The starting design was a helical minibinder of 75 residues, modelled with its third and fourth helices lying against a PadR N-terminal domain-containing transcription regulator from Micrococcales. All structures were computed, and each change in binding reflected a prediction about the variant's interface, not a measurement.

Target sequence, possibly a single domain of the protein: MNENTFWILTALAGGRRHGYAILRDVEELTAAKVSLRVTTLYASLERLEREGLVLRAGEEIVDGRARRYYELADGGIEALTAETERLSVRLGAAEKRLAAPRPAAIRPAPATMVWGFAG

Starting binder sequence: PSLEEFRALVRRLRARHPRYFDEPTEESYRAFFRIVARAVRRYLRRHGPSEEAEELAADVLDEVARLFEEARRRR

Predicted complex (target, then binder):
Amino acid sequence: MNENTFWILTALAGGRRHGYAILRDVEELTAAKVSLRVTTLYASLERLEREGLVLRAGEEIVDGRARRYYELADGGIEALTAETERLSVRLGAAEKRLAAPRPAAIRPAPATMVWGFAG
Amino acid sequence: PSLEEFRALVRRLRARHPRYFDEPTEESYRAFFRIVARAVRRYLRRHGPSEEAEELAADVLDEVARLFEEARRRR
Repeated sequence: MNENTFWILTALAGGRRHGYAILRDVEELTAAKVSLRVTTLYASLERLEREGLVLRAGEEIVDGRARRYYELADGGIEALTAETERLSVRLGAAEKRLAAPRPAAIRPAPATMVWGFAG
Repeated sequence: PSLEEFRALVRRLRARHPRYFDEPTEESYRAFFRIVARAVRRYLRRHGPSEEAEELAADVLDEVARLFEEARRRR
């Protein structure tokens, strides 16, 4: 699953959203490490609707502006759930290796006495 | 940019591409939507993106979907 898709589905897991709210949620969830352009977001939403991961979830008019809401489809819940399980395995493996002491390799001794006597 | 500037952009694109609304299918909607999205992105780059401008752009992109739904109902 590509990164943009993951974060869009994650934002919608918190409830239905209109398009701009999804963009803001992704920025908040990632501490601005993922920044979506609005046009990229809408291209992704069109694709995710076609793939059955996202549904149109109503519309309202606010100050003469139409706002379309989106929500996870059942297929989107399933896809996000499967992806989180996949990532959990990868995270667990990496955390175990990073927590273990690394075997020390033989390192060339620096010429430490040279700088200490010169200086 | 203002909401009316984005709406005018969509109206000009619709006039240049009338066939998508003569046969308003999901494929026609996707094709026209890509044209509009590309034009909106270019307009934002020219006029400086801001949170307000991006929110208005999102609203206009939602309006494109309504235009297609209305066209489908008239047929």

The binder's fourth helix supplied most of the interface. Its Glu55 and Asp59 formed salt bridges with target Arg65 and Arg67, and its Glu69 with target Arg56 and Arg68. Binder Phe33, Ala58, Leu61 and Asp62 gathered around target Tyr42, while from the third helix binder Arg30 paired with target Glu46. Each step mutated the best design up to that point, termed the parent sequence.

The first step, p.Arg66Ala, was predicted to leave binding about the same. The arginine, on the fourth helix, had formed a salt bridge with target Glu59 and rested against target Ala66, which the new alanine only grazed. The salt bridge therefore appeared dispensable, but removing it offered no advantage, and the parent sequence was kept.

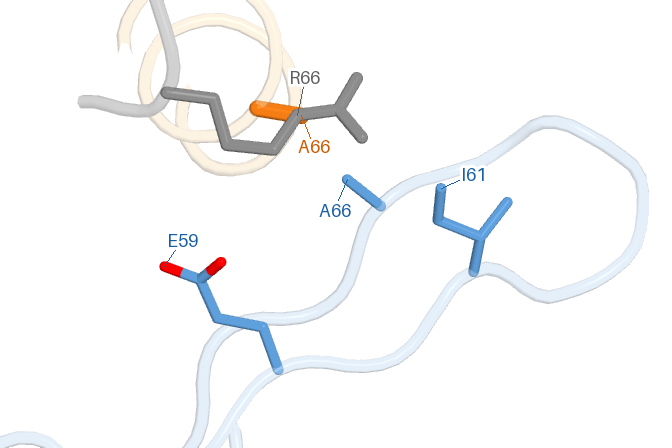
The p.Arg66Ala site, with the old side chain in gray, the new one in orange, and target Glu59, Ile61 and Ala66 in blue. Dashes in these pictures mark polar contacts in a single prediction; a bond that most other predictions lack is treated as absent in the text.

With p.Glu51Gln/p.Ala58Ser, the design was again predicted to bind much as before. Both fourth-helix positions kept their backbone hydrogen bonds and gained packing against target Tyr20, to which the glutamine also made a side-chain hydrogen bond. Binder Asp62, however, lost its hydrogen bond to target Tyr70. Gains and losses may have cancelled, and the pair was not adopted.

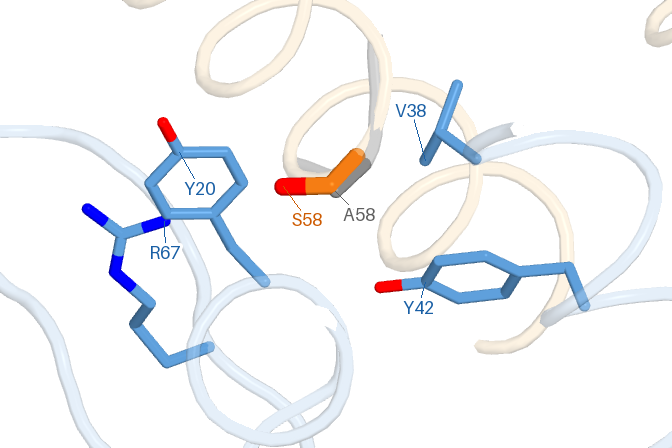
The p.Ala58Ser mutation among target Tyr20, Val38, Tyr42 and Arg67.

The p.Asp62Trp variant was predicted to bind far more weakly. The aspartate had hydrogen-bonded to target Tyr42, Tyr70 and the backbone of Arg68, whereas the variant could not be placed reliably on the target. A bulky indole probably could neither fit this polar site nor replace the carboxylate as a hydrogen-bond acceptor.

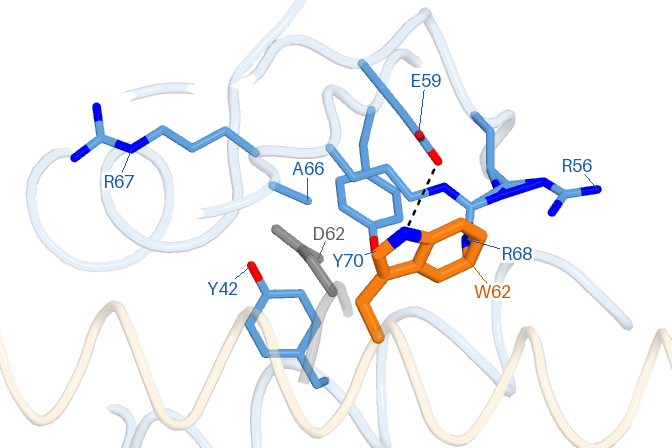
The p.Asp62Trp mutation, with surrounding target residues including Tyr42, Arg68 and Tyr70.

Next came p.Phe33Trp/p.Asp62Glu, which was predicted to bind worse. Both original residues had contacted target Tyr42, from the third and fourth helices respectively, and each replacement was chemically similar but larger. No dependable arrangement of the complex emerged. Crowding around the tyrosine was a plausible cause, although neither mutation could be blamed individually.

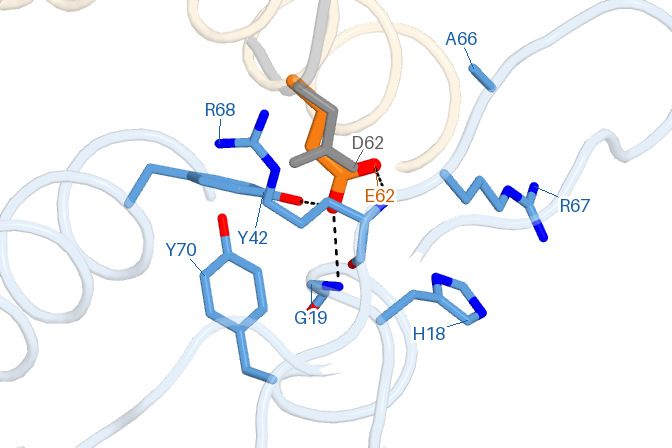
Position 62 in p.Asp62Glu, near target Tyr42, Arg67, Arg68 and Tyr70.

Weaker binding was also predicted for p.Arg41Val/p.Leu56Ile. Binder Arg41 had lain against target Thr39, and binder Leu56 against target Arg65, but the variant's placement was too uncertain for new contacts to be read. Both replacements branch at the beta carbon, which helices tend to disfavor, so the cost may have lain in the binder's fold as well as its packing.

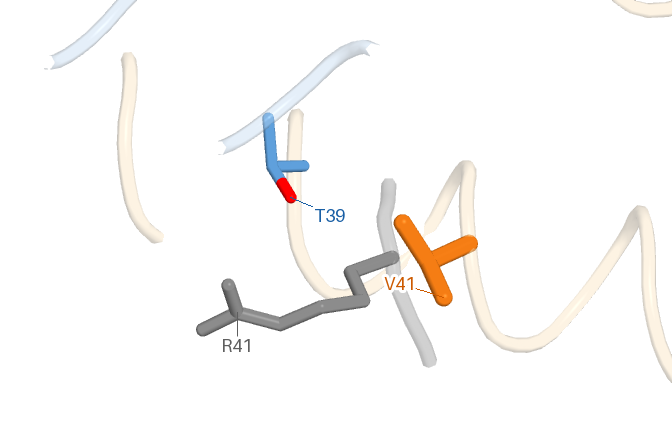
The p.Arg41Val mutation beside target Thr39.

The combination p.Glu55Asp/p.Glu63Asp was predicted to bind much worse, and it too was discarded. On the fourth helix, Glu55 had reached target Tyr20, Arg65 and Arg67, while Glu63 had only brushed target Ala66. Charge was conserved, leaving shorter reach or the lower helix propensity of aspartate as possible causes. Without a trustworthy model of the complex, the contacts could not settle the matter.

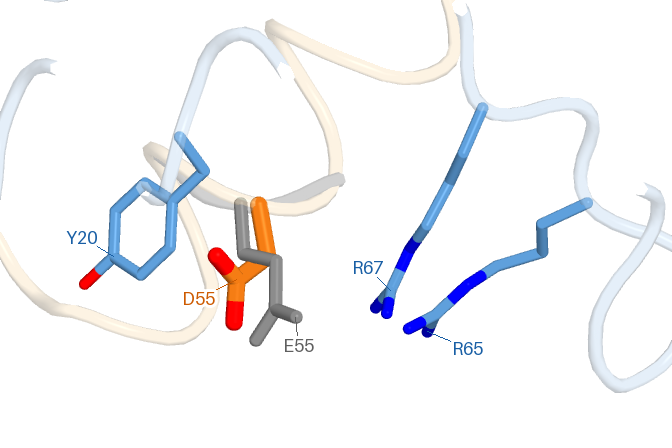
The p.Glu55Asp mutation, with the variant superimposed on the earlier design's pose near target Tyr20, Arg65 and Arg67.

The following step, p.Leu3Tyr/p.Ala58Ser, gave a design predicted to bind more tightly, which became the parent sequence. On the first helix, Tyr3 leaned on target Arg65 as the leucine had. Binder Ser58 kept the alanine's contacts, packed against target Tyr20, and added hydrogen bonds to that residue's backbone and to target Tyr42. Elsewhere, binder Glu26 gained a salt bridge to target Arg56, while the links from binder Asp62 to target Tyr70 and from binder Arg66 to target Glu59 lapsed. A small hydroxyl seemed well suited to the space between the target tyrosines, but the same serine had brought no gain alongside p.Glu51Gln, so it could not take sole credit.

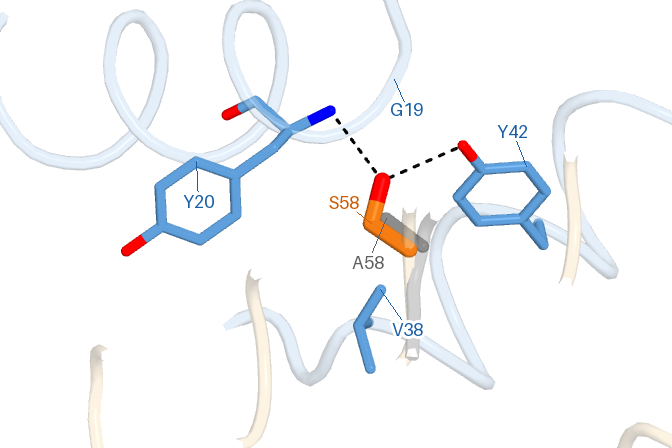
The p.Ala58Ser site with target Gly19, Tyr20, Val38 and Tyr42.

Predicted binding was essentially unchanged by p.Tyr3Phe/p.Glu26Asp, and the parent sequence stood. Phenylalanine preserved the contact with target Arg65, whereas the shorter acid on the third helix lost the salt bridge to target Arg56 and found no stable partner. Neither the tyrosine hydroxyl nor that bridge seemed essential, though new packing by binder Phe33 and Ala37 may have compensated.

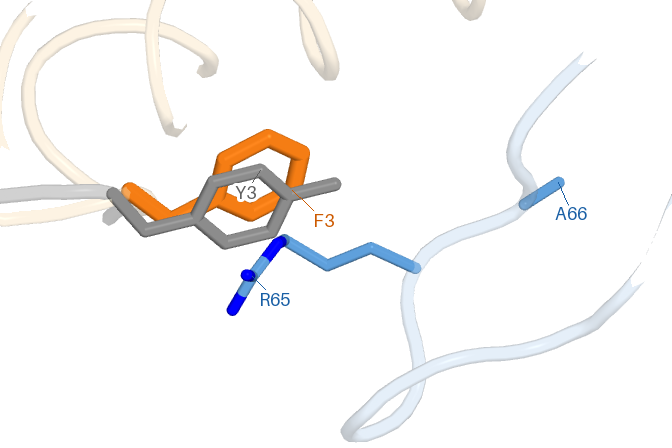
The p.Tyr3Phe mutation next to target Arg65 and Ala66.

The single mutant p.Glu55Ala was predicted to bind about as well as the parent sequence and was not retained. In that parent, Glu55 packed against target Tyr20 without its original salt bridges. The alanine met target His18 instead as the binder shifted, bringing binder Arg34 and Ala37 against target Thr39 and Val38. The neutral result may thus have reflected an exchange of contacts more than an unimportant position.

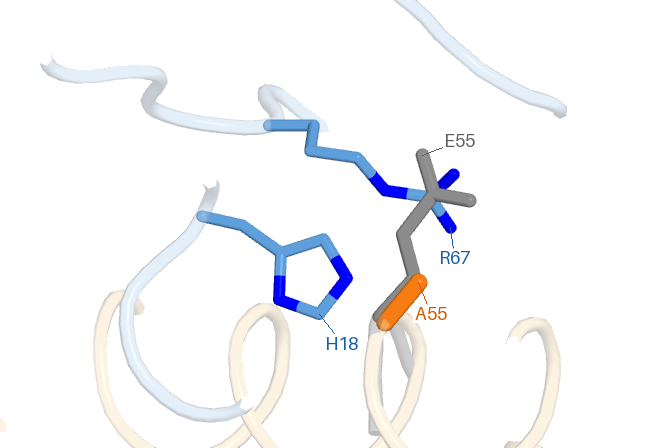
The p.Glu55Ala mutation near target His18 and Arg67, with the old binder superimposed on the new pose.

With p.Leu61Tyr, the design was predicted to bind better, and the mutation was carried forward. The leucine, midway along the fourth helix, had packed only against target Tyr42. Tyrosine kept that contact, extended across target Val38 and Thr39, and hydrogen-bonded to the threonine, although binder Val40 lost its hold there. This gain belonged to one mutation, most likely because a ring tipped with a hydroxyl matched a patch offering both nonpolar surface and a polar partner.

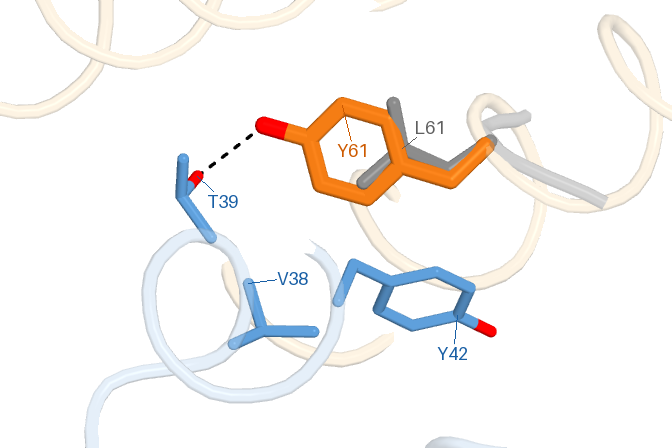
The p.Leu61Tyr mutation facing target Val38, Thr39 and Tyr42.

On the third helix, p.Glu26Lys/p.Arg41His produced a variant predicted to bind more weakly, and it was set aside. Reversing the charge at binder position 26 removed the salt bridge with target Arg56, and the histidine gave up the arginine's packing on target Thr39 for a glancing contact with target Arg37. Since aspartate had lost the same bridge without evident cost, the added positive charge or the change at position 41 was the likelier cause.

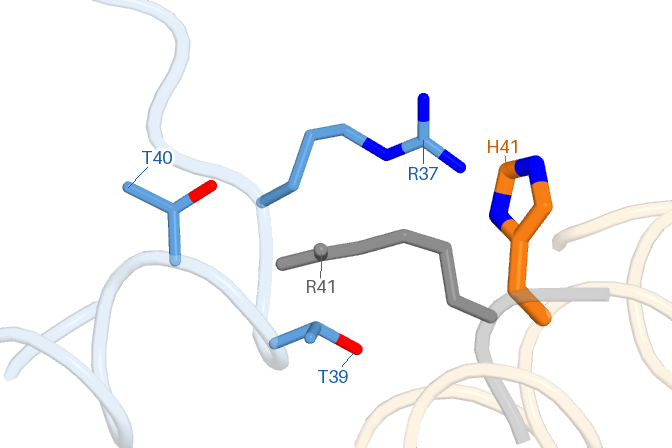
The p.Arg41His site with target Arg37, Thr39 and Thr40.

Tighter binding was predicted for p.Glu51Pro/p.Glu54Leu, which became the new parent sequence. Near the start of the fourth helix, Glu51 had made a backbone hydrogen bond to target Tyr20 but had also sat close to the like-charged target Glu27. Proline removed that charge and only skimmed the tyrosine. Binder Leu54 gave up the glutamate's contact with target Arg37 and its hydrogen bond to the backbone of target Val38, and packed against target Tyr20 and Val38. Hydrophobic burial and relief of repulsion could both have contributed.

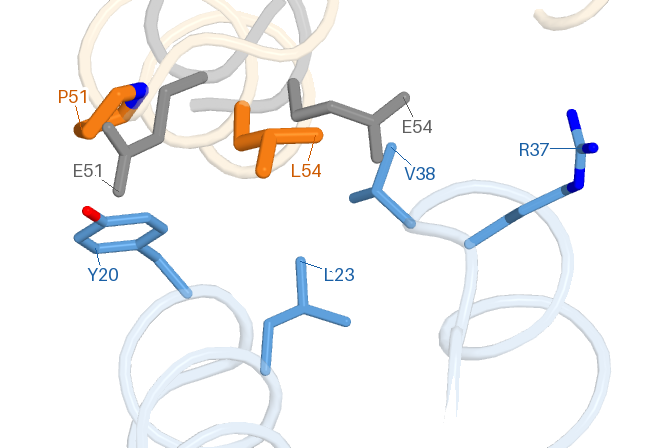
The p.Glu51Pro/p.Glu54Leu pair with target Tyr20, Leu23, Arg37 and Val38.

The p.Tyr3Glu/p.Pro51Tyr variant was predicted to bind far worse. It removed the aromatic ring lying against target Arg65 and put a large one where proline had scarcely met target Tyr20. No reliable binding geometry was obtained, so lost packing at one site could not be distinguished from crowding at the other.

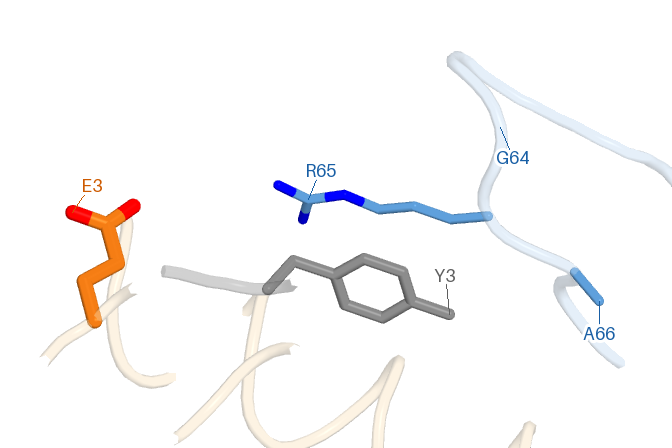
The p.Tyr3Glu mutation near target Gly64, Arg65 and Ala66, with the variant overlaid on the earlier design's pose.

After the charge reversals p.Glu55Lys/p.Glu69Arg, the design was predicted to bind much more weakly. Binder Glu55 had by then regained its salt bridge with target Arg67; lysine still touched target Tyr20 but placed a positive charge near target Arg65 and Arg67. At binder position 69, arginine traded the bridges to target Arg56 and Arg68 for a pairing with target Glu59. Together, the changes suggested that this arginine-rich surface favored an acidic partner.

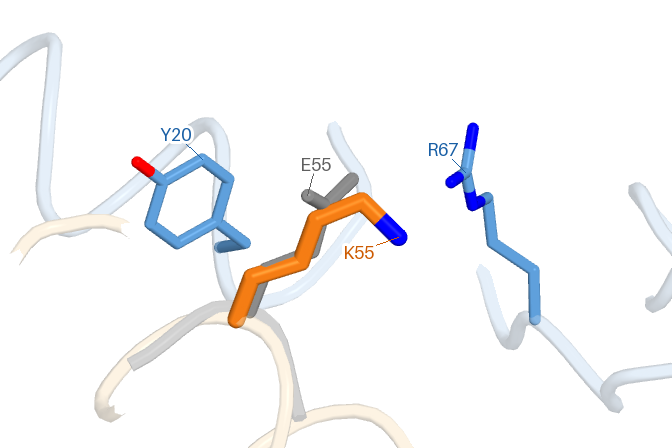
The p.Glu55Lys mutation alongside target Tyr20 and Arg67.

Introduced alone, p.Ser58Ile led to far worse predicted binding, and the parent sequence again remained in place. The serine had nestled against target Tyr20 and Tyr42 and hydrogen-bonded to both, whereas the variant had no credible placement. Because alanine had been accommodated here, the bulk of isoleucine probably mattered beyond the loss of the hydroxyl.

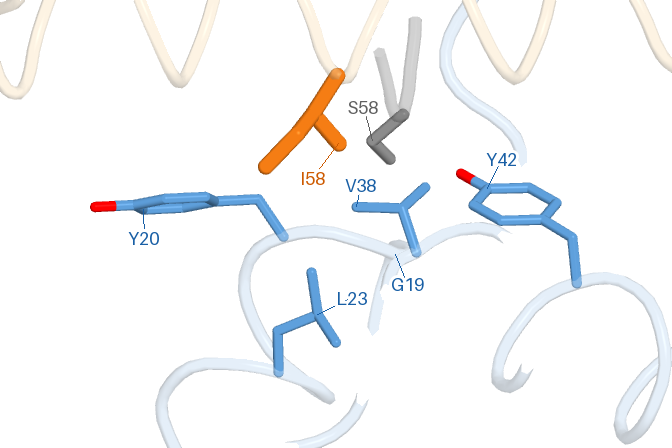
The p.Ser58Ile mutation amid target Gly19, Tyr20, Leu23, Val38 and Tyr42.

The design carrying p.Ala65Gly/p.Glu69Asp was predicted to bind better and was adopted. Toward the end of the fourth helix, glycine made only marginal contact with target Arg68, as alanine had. Aspartate kept the salt bridges to target Arg56 and Arg68, lost the packing on Arg56, and no longer lay near the like-charged target Glu59. Binder Glu26 also gained a salt bridge to target Arg50. Reduced repulsion was a reasonable explanation, though a contribution from the glycine could not be excluded.

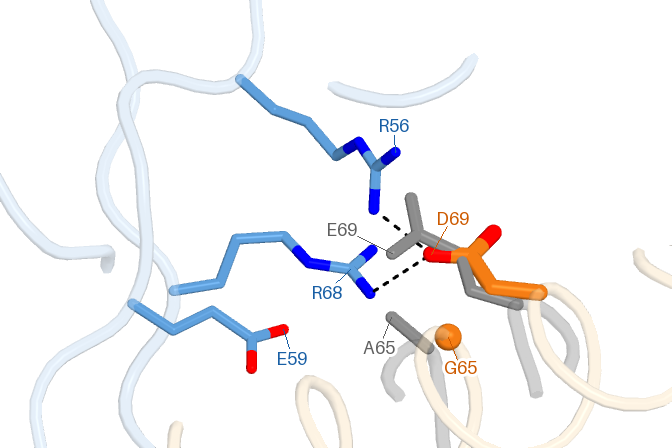
The p.Ala65Gly/p.Glu69Asp pair opposite target Arg56, Glu59 and Arg68.

For p.Arg30Lys/p.Ser58Leu, binding was predicted to be much weaker, and the variant was rejected. Its position on the target was uncertain, leaving the fate of the salt bridge between binder position 30 and target Glu46 unknown. Lysine preserved the charge, whereas leucine put bulk between target Tyr20 and Tyr42. The isoleucine result pointed to position 58, without clearing the lysine.

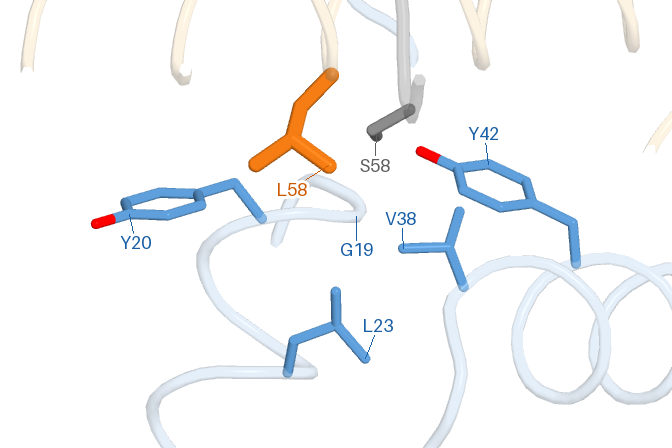
The p.Ser58Leu site with target Gly19, Tyr20, Leu23, Val38 and Tyr42.

The best design overall carried p.Leu3Tyr/p.Glu51Pro/p.Glu54Leu/p.Ala58Ser/p.Leu61Tyr/p.Ala65Gly/p.Glu69Asp. It was predicted to bind far more tightly than the starting design, and its interface was modelled with confidence.

Final binder sequence: PSYEEFRALVRRLRARHPRYFDEPTEESYRAFFRIVARAVRRYLRRHGPSPEALELASDVYDEVGRLFDEARRRR

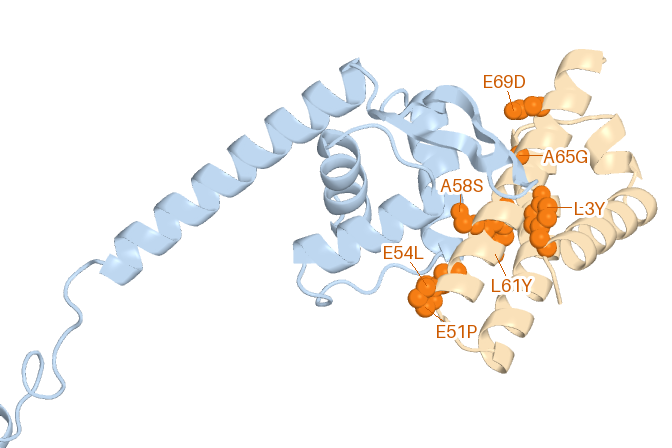
The whole final complex, with the target in pale blue, the binder in pale orange, and side chains that differ from the start as orange spheres.

Taken together, the predictions favored a helix fitted closely to target Tyr20, Val38, Thr39 and Tyr42. On the binder, this meant a small residue such as serine at position 58, a tyrosine able to pack and hydrogen-bond at 61, and aspartate at 62, supported by Phe33 and a hydrophobic Leu54. They also favored acids at binder positions 55, 59 and 69 facing the target's arginines, although Asp59 was never varied and alanine was tolerated at 55 with a shifted pose. Either tyrosine or phenylalanine at binder position 3 suited target Arg65. The predictions most clearly disfavored bulk at binder positions 58 and 62. On the less direct evidence of paired mutations, they also disfavored positive charge facing the target's arginines and acids reaching close to target Glu27 or Glu59.